Scientist: The target is a cupin from Burkholderiaceae, possibly a single domain of it.

Its sequence is: MCECPLCNWEASTKIRPVDVKFLVNPEAPDGVQSANLIGNVKKTGFYVARFKLPAHAQQPAHTHPDDRTYTVISGTMYSGVGDKFDPEKLIELPPGSFYNMPKDMPHFSWTRQGEVIMQVTGHGPSGFAYCDPADDPRNKR

The starting minibinder is: GESAANLTPEEAQELMQEVEEDLEDVPPEEVEAFNQEYLELMANPGDPDEAAERAVARLRPLVKDPRRYRRIKRWLFARR

This is the structural model for those sequences.
């Protein structure tokens, strides 16, 4: 078996936007939905996933255990680096924008006025850890 | 109560993977209807059992499969 994650594919995968199956996730904050396009963010290996974030959603400062890339598919995302949400550090990222977040790098984001769909790649298992425990919705309820 | 027990993060992840497999043959529009019922549940929870039944009812191919139905319902309340 090829040890490269990209070498194990048995078929070409083609998914049109209308066929992406976004699913709510009780483990995810604030009504975020996700869809796995390649692999699964919760399993070992390379993944490509999409996340649909509702309008007016703020993602407090957090980290992931894996290196990630981000592409804005639709809407405008606002993203910043740091261990505390700070709207003055946000960078506007319209559709087509790309950025990366190295593993364990604290960052935060905000959708402001509209829904945003992001495409994310990384190597699972991924996760989500808030920089301030008080921001964790699981601690609030 | 009748809600799922407090699952560990690892147990919740395994349950979500099973639910994703359960939904592989469900058309995207039915999954979207389920998502909308879930979002309404989160905004106005009411009786969790009734809300879960409404959400799962949007997934018509699974409604007559008691094992998938119970698994999805448990997943909705895994860490609430």
């Amino acid at each position: 078996m090829c040890e490269c994650p990209l070498c194990n594919w048995e078929a070409s995968t083609k998914i049109r936007p209308v066929d992406v199956k976004f699913l709510v996730n009780p483990e995810a904050p604030d009504g975020v939905q996700s869809a796995n396009l390649i692999g699964n963010v919760k399993k070992t290996g390379f993944y490509v996933a999409r996340f649909k974030l509702p309008a007016h959603a703020q993602q407090p400062a957090h980290t992931h255990p894996d290196d990630r890339t981000y592409t804005v598919i639709s809407g405008t995302m606002y993203s910043g680096v740091g261990d505390k949400f700070d709207p003055e550090k946000l960078i506007e990222l319209p559709p087509g924008s790309f950025y990366n977040m190295p593993k364990d790098m604290p960052h935060f984001s905000w959708t402001r006025q509209g829904e945003v769909i992001m495409q994310v790649t990384g190597h699972g298992p991924s996760g989500f850890a808030y920089c301030d425990p008080a921001d964790d919705p699981r601690n609030k309820r | 109560g009748e809600s799922a027990a407090n699952l560990t993060p690892e147990e919740a992840q395994e349950l979500m993977q099973e639910v994703e497999e359960d939904l592989e043959d469900v058309p995207p529009e039915e999954v979207e209807a389920f998502n909308q019922e879930y979002l309404e549940l989160m905004a106005n929870p009411g009786d969790p059992d009734e809300a879960a039944e409404r959400a799962v009812a949007r997934l018509r191919p699974l409604v007559k499969d008691p094992r998938r139905y119970r698994r999805i319902k448990r997943w909705l309340f895994a860490r609430r």

All structures and binding effects discussed here are computed predictions, not experimental measurements.

What happens with Gln13→Ser/Pro28→Ser in the binder?

Colleague: The pair is computed to be favorable and is carried forward. In the binder's first helix, Ser13 rests against target Lys42, as the glutamine does. In the second helix, Pro28 lies against target Asp19 and Lys21, whereas Ser28 only grazes Lys21. These contacts don't explain the gain, and neither swap can be credited alone.

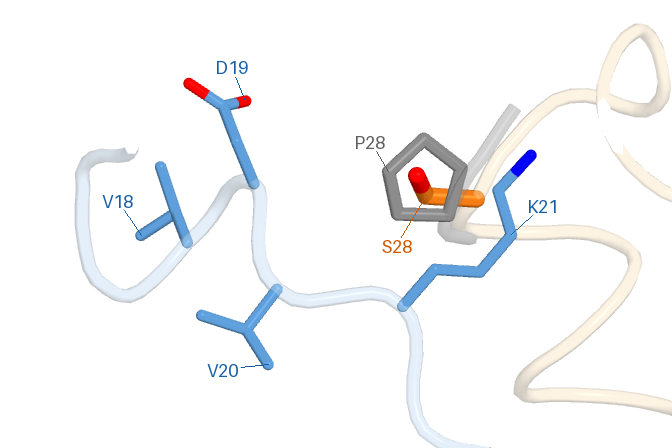
Pro28→Ser near target Asp19 and Lys21, with the old side chain in gray, the new one in orange and target residues in blue. Only one of the repeated predictions is pictured each time, with dashes for its possible hydrogen bonds; the discussion ignores those that don't recur across predictions.

Scientist: Building on that, what about Ser13→Ala/Val31→Ala?

Colleague: It comes out far behind in the prediction, with no reliable placement on the target. Binder position 13 loses its hydroxyl beside target Lys42, and position 31, in the second helix, loses the branched side chain that meets target Lys21. Alanine may offer too little surface at either site.

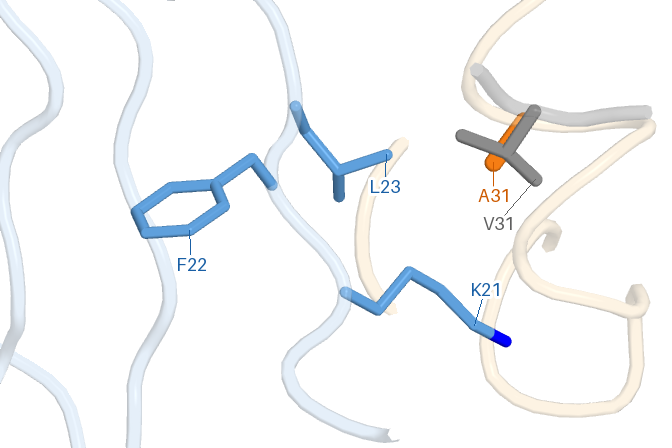
Val31→Ala beside target Lys21, Phe22 and Leu23.

Scientist: How does Asn35→Phe/Trp75→Met fare?

Colleague: It underperforms badly in silico, and no trustworthy complex emerges. Binder Asn35, in the second helix, hydrogen-bonds to target Gln33 and to the backbone of target Phe22 and Val24, which a phenyl ring cannot do. Binder Trp75, in the fourth helix, covers target Leu23, Val24 and Pro26. Losing the amide is a plausible cause, though losing the broad indole may matter too.

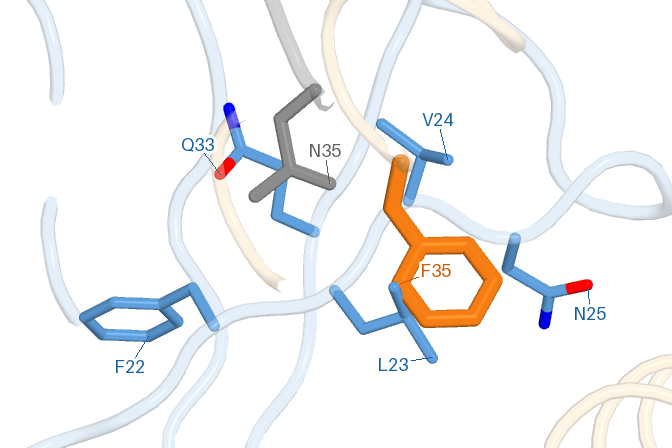
Asn35→Phe laid onto the earlier design's pose, near target Phe22, Val24 and Gln33.

Scientist: And Val31→Gln/Gln36→Met?

Colleague: That variant is computed to be strongly unfavorable, and its position on the target is uncertain. Binder Gln36, in the second helix, only brushes target Gln33, while binder Val31 leans on target Lys21. A longer, polar glutamine may suit that spot less well than a compact valine, but the swaps aren't tested separately.

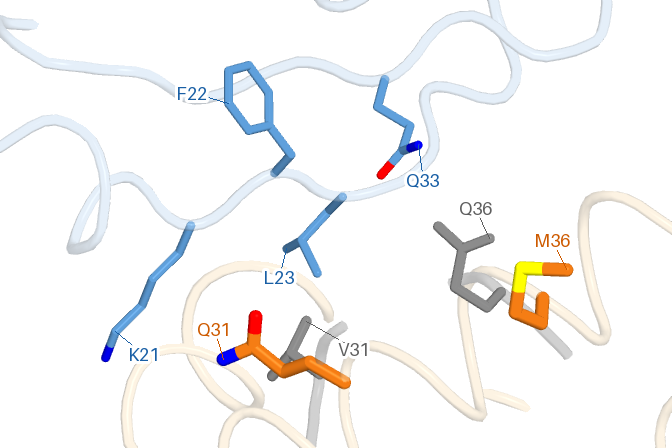
Val31→Gln/Gln36→Met with target Lys21, Phe22, Leu23 and Gln33.

Scientist: What does Leu39→Ile/Trp75→Phe do?

Colleague: The variant is predicted to bind more weakly than the best design so far. Both positions keep their partners: target Val24 and Gly31 for binder residue 39 in the second helix, and target Leu23, Val24 and Pro26 for residue 75. Elsewhere, binder Glu20 loses its hydrogen bond to target Asn40. Different branching and a smaller ring may subtly alter the fit.

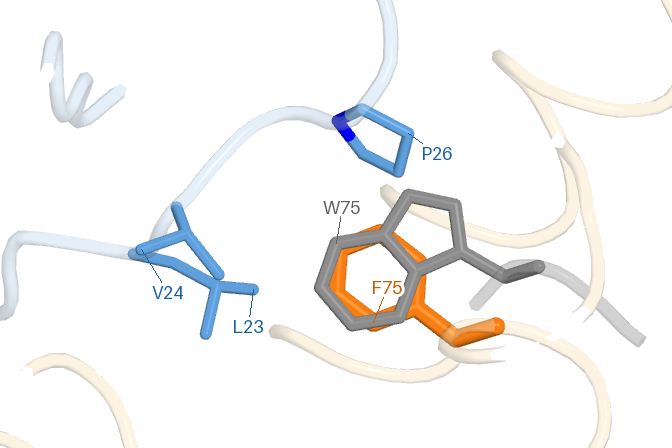
Trp75→Phe beside target Leu23, Val24 and Pro26.

Scientist: What is the outcome for Val31→Phe/Glu32→Asp?

Colleague: It falls far behind in the prediction and finds no dependable binding arrangement. An aromatic ring may be too bulky where binder Val31 meets target Lys21. Neighboring Glu32 only skims target Gln33 and Lys52, and aspartate keeps its charge, although it is less suited to a helix.

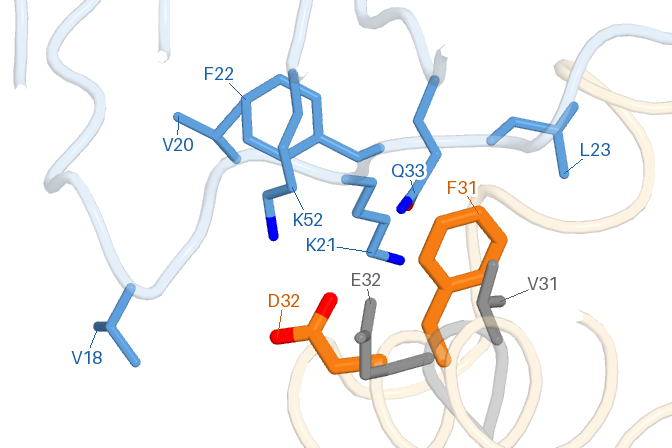
Val31→Phe/Glu32→Asp near target Lys21, Gln33 and Lys52.

Scientist: How about Glu20→Gln/Gln36→Met?

Colleague: This pair underperforms in silico. Binder Glu20, in the first helix, hydrogen-bonds to target Asn36 and Asn40, whereas the neutral Gln20 rests on target Leu23. Binder Met36 has no lasting partner, and binder Val31 loses contact with target Lys21. The lost hydrogen bonds may go uncompensated in this setting, but the methionine could also contribute.

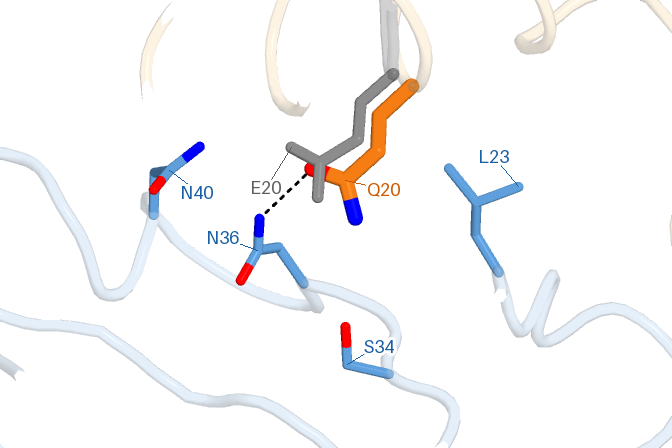
Glu20→Gln among target Leu23, Ser34, Asn36 and Asn40.

Scientist: What comes of Asn35→Arg/Leu39→Phe?

Colleague: Much weaker binding is predicted, without a credible pose. Arginine can donate hydrogen bonds, but is probably too long to meet the target backbone as binder Asn35 does. Phenylalanine also adds bulk where binder Leu39 fits against target Val24 and Gly31.

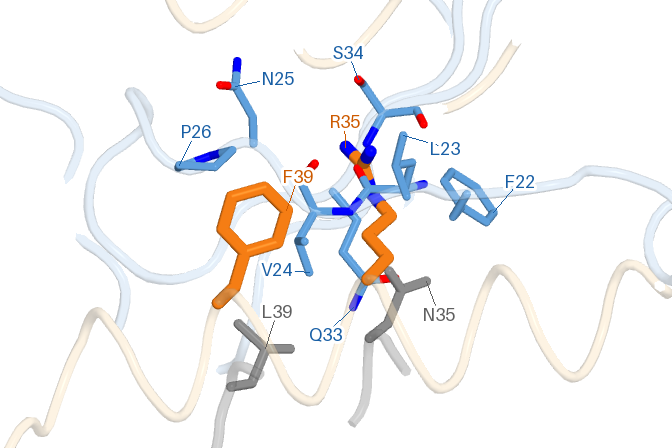
Asn35→Arg/Leu39→Phe laid onto the earlier design's pose, near target Phe22, Val24 and Gln33.

Scientist: And with Ser13→Gln/Glu24→Gly?

Colleague: The change is computed to be unfavorable. Binder Ser13 sits against target Lys42, while the restored glutamine only grazes target Asn25, Glu27 and Lys42. In the binder's loop, Gly24 keeps the backbone hydrogen bond to target Lys21. Glycine might loosen that loop, though the contacts don't establish this.

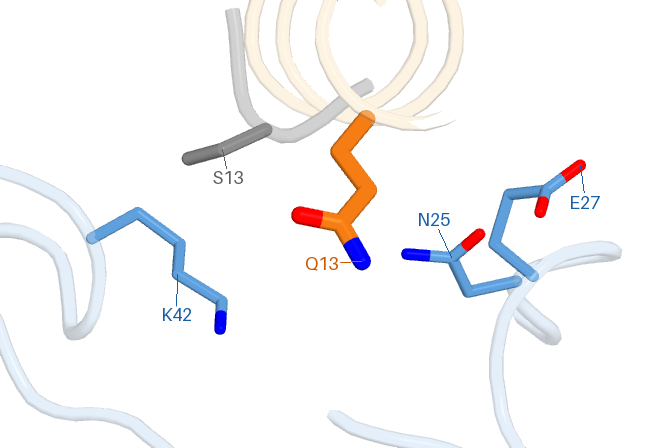
Ser13→Gln near target Asn25, Glu27 and Lys42.

Scientist: Where does Met16→Gln/Phe34→Tyr land?

Colleague: Far behind in the prediction, with no well-defined complex. Binder Met16, in the first helix, contacts target Asn25, and binder Phe34, in the second, lies on target Leu23 and Val24. Both swaps add polarity, and a tyrosine hydroxyl could be costly to bury near those hydrophobic residues.

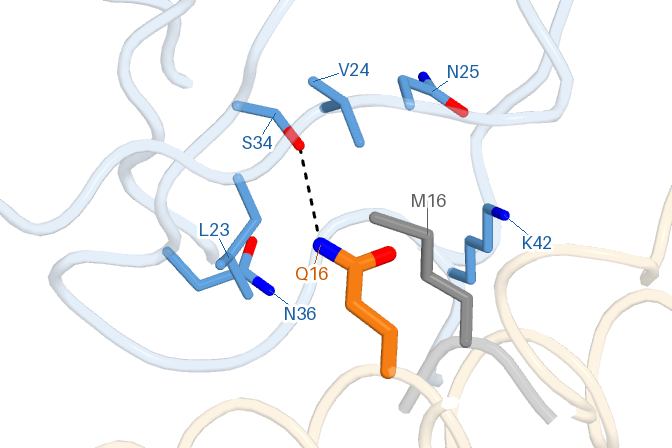
Met16→Gln near target Leu23, Val24 and Asn25.

Scientist: What does Pro9→Leu do?

Colleague: The variant is predicted to bind much more tightly and becomes the best design so far. Binder Pro9, early in the first helix, hardly reaches target Arg138, whereas leucine nestles against target Pro26, Pro137 and Arg138. The binder also shifts: its Ala12 meets target Pro26, and its Ser13 hydrogen-bonds to target Asn25 and Glu27. In exchange, binder Ser13 leaves target Lys42, binder Met16 leaves target Asn25, and binder Glu20 loses its bond to target Asn40. The larger hydrophobic side chain seems to anchor this end of the helix.

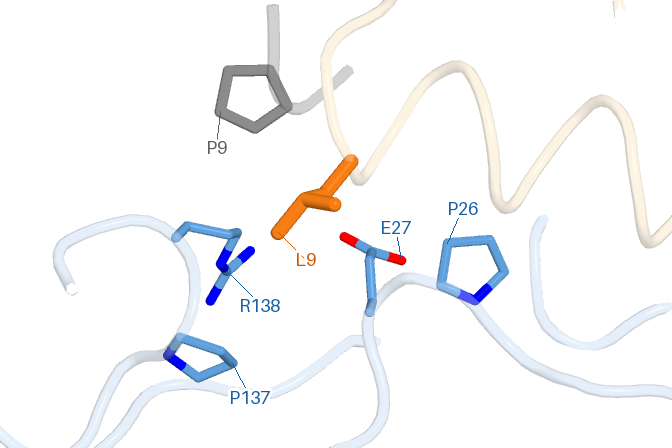
Pro9→Leu with the old binder laid onto the new pose, beside target Pro26, Pro137 and Arg138.

Scientist: From there, how does Gln17→Asp fare?

Colleague: It is computed to be strongly unfavorable. Binder Gln17, in the first helix, hydrogen-bonds to target Asn36 and touches target Lys42. Aspartate instead bonds to target Asn40 and forms salt bridges with target Lys42 and Lys43. The binder moves, gaining some other contacts but losing those of its Ala12 and Ser13 with target Asn25, Pro26 and Glu27. That loss may outweigh the new charge pairing.

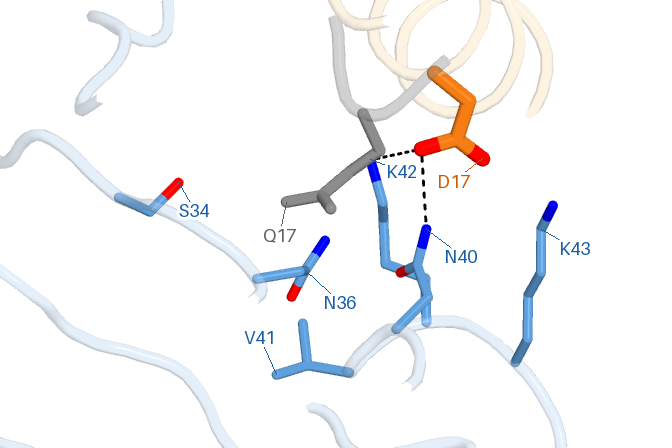
Gln17→Asp among target Asn36, Asn40, Lys42 and Lys43.

Scientist: What about Glu20→Tyr?

Colleague: It underperforms by a wide margin in silico. Like glutamate, tyrosine contacts target Ala35 and Asn36 and bonds to the Asn36 backbone, and it also reaches target Leu23. However, the bond to the side chain of target Asn36 disappears, as does the one between binder Glu21 and target Asn40. The ring's extra packing apparently fails to repay the disturbance to these polar contacts.

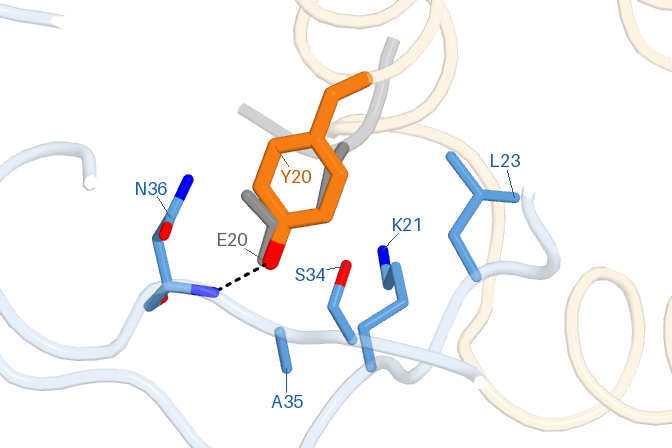
Glu20→Tyr beside target Leu23, Ala35 and Asn36.

Scientist: And Leu23→Tyr/Leu39→Phe in the binder?

Colleague: That variant is predicted to bind far more weakly. In the binder's loop, Tyr23 keeps leucine's contacts with target Lys21 and adds a hydrogen bond to its backbone. Binder Phe39 retains target Val24 and Gly31 and reaches Gln33. Meanwhile, binder Asn35 loses its packing against that glutamine, and binder Glu21 loses its bond to target Asn40. Crowding near Asn35 is possible, but the contacts don't fully explain so large a drop.

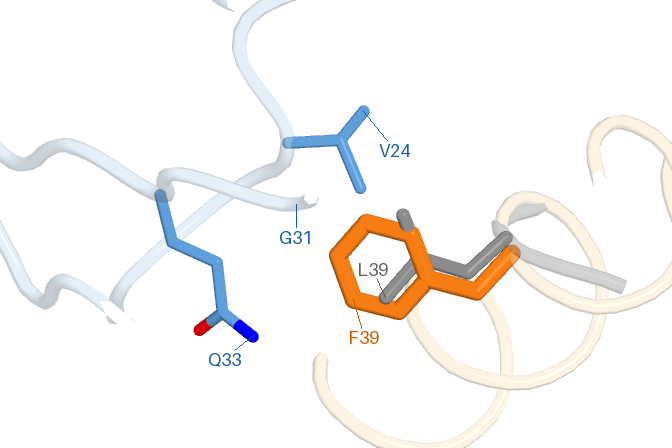
Leu39→Phe beside target Val24, Gly31 and Gln33.

Scientist: What happens with Gln17→Asp/Glu20→Gln?

Colleague: The pair comes out ahead in the prediction, and both swaps are kept. Binder residue 17 trades its hydrogen bond to target Asn36 for one to target Asn25, plus a salt bridge with target Lys42. Binder residue 20 leaves target Ala35 and Asn36 to rest on target Leu23 and bond to the backbone of target Ser34. Binder Leu9 gains contact with target Glu27, and binder Ser13 adds hydrogen bonds to target Asn25 and Lys42.

Asp17 alone is computed to be strongly unfavorable, so its effect depends on position 20. The two sit about a helical turn apart, and removing the neighboring negative charge may let aspartate settle without displacing the helix.

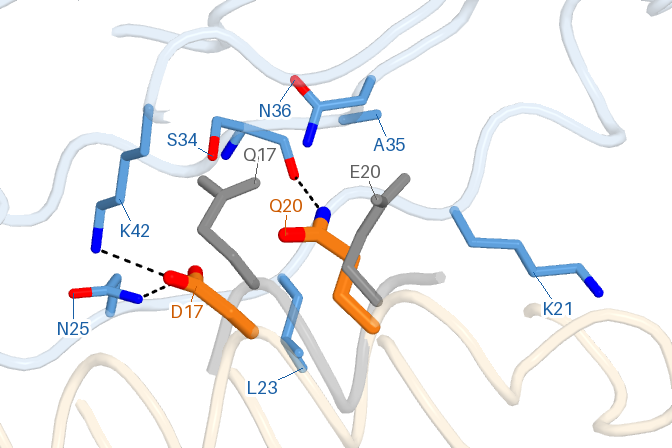
Gln17→Asp/Glu20→Gln among target Leu23, Asn25, Ser34, Asn36 and Lys42.

Scientist: How does Glu24→Asp compare with that design?

Colleague: It comes out about level in the prediction, so Glu24 stays. Either binder residue hydrogen-bonds to target Lys21 through its own backbone, which probably explains why shortening the acidic side chain matters little.

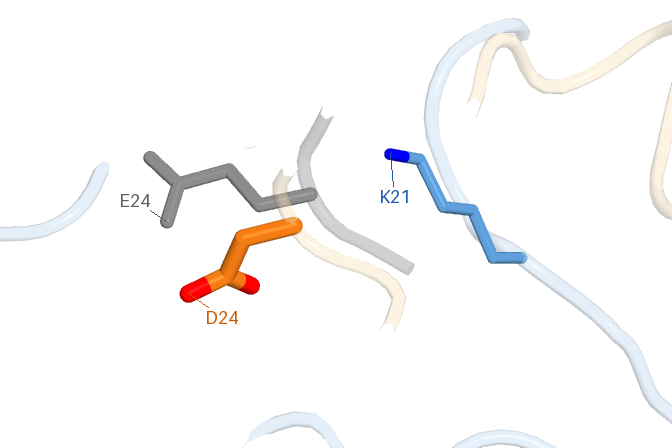
Glu24→Asp beside target Lys21.

Scientist: What about Asn35→Ile/Leu39→Met?

Colleague: It is computed to be highly unfavorable, leaving the binder's placement unresolved. Isoleucine's side chain cannot reproduce the hydrogen bonds from binder Asn35 to target Phe22, Val24 and Gln33. That is a likely cause, though a more flexible methionine against target Val24 and Gly31 may add to it.

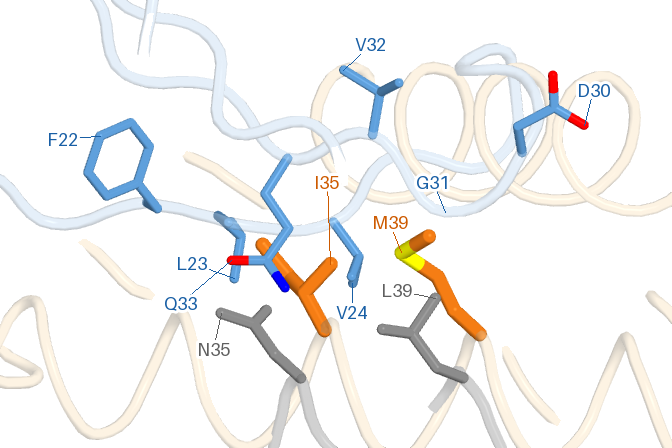
Asn35→Ile/Leu39→Met laid onto the earlier design's pose, near target Phe22, Val24, Gly31 and Gln33.

Scientist: How does Leu9→Phe/Phe34→Leu fare?

Colleague: It underperforms severely in silico, with no convincing bound structure. Binder Leu9 fits against target Pro26, Glu27 and Arg138, where a rigid ring may be too large. Leucine at binder position 34 may cover target Leu23 and Val24 less fully than phenylalanine. Either swap could be responsible.

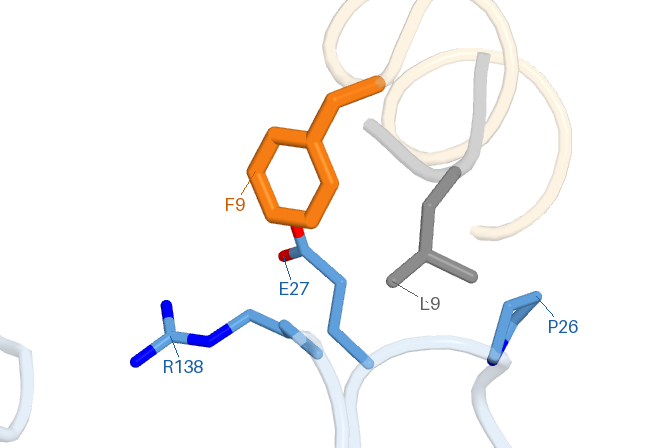
Leu9→Phe laid onto the earlier design's pose, beside target Pro26, Glu27 and Arg138.

Scientist: Which design is best overall?

Colleague: The one carrying Pro9→Leu/Gln13→Ser/Gln17→Asp/Glu20→Gln/Pro28→Ser. It is predicted to bind much more tightly than the starting design, with a confidently modelled interface.

Its sequence is: GESAANLTLEEASELMDEVQEDLEDVPSEEVEAFNQEYLELMANPGDPDEAAERAVARLRPLVKDPRRYRRIKRWLFARR

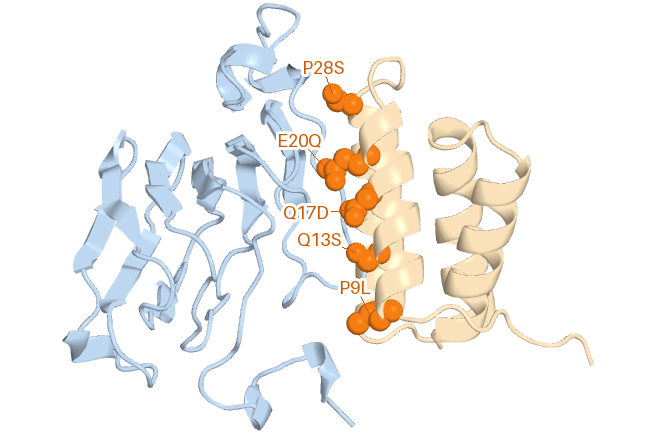
The whole final complex, with the target in pale blue, the binder in pale orange and side chains that differ from the start as orange spheres.

Scientist: So what does this target want from a binder?

Colleague: Along the binder's first helix, the predictions favor leucine at 9 against target Pro26, Glu27 and Arg138, the only gain traced to a single swap. They also favor a small hydrogen-bonding serine at 13 near target Asn25 and Glu27, and aspartate at 17 facing target Lys42 when paired with neutral glutamine at 20. The binder's loop holds target Lys21 through the backbone of residues 23, 24 and 26, and binder Ser28 bonds to the backbone of target Val18.

Around target Leu23, Val24 and Pro26, the favored design supplies hydrophobic side chains, including Met16, Phe34, Tyr38, Leu39 and Trp75. Among them, the short amide of binder Asn35 pairs with the target backbone.

The predictions argue against tyrosine at binder position 20, and against Asp17 alongside Glu20. Every variant replacing binder Val31, Phe34, Asn35, Leu39 or Trp75 also comes out behind. Those swaps all come in pairs, so their individual costs are uncertain, but the predictions favor preserving the size, shape and polarity of those side chains.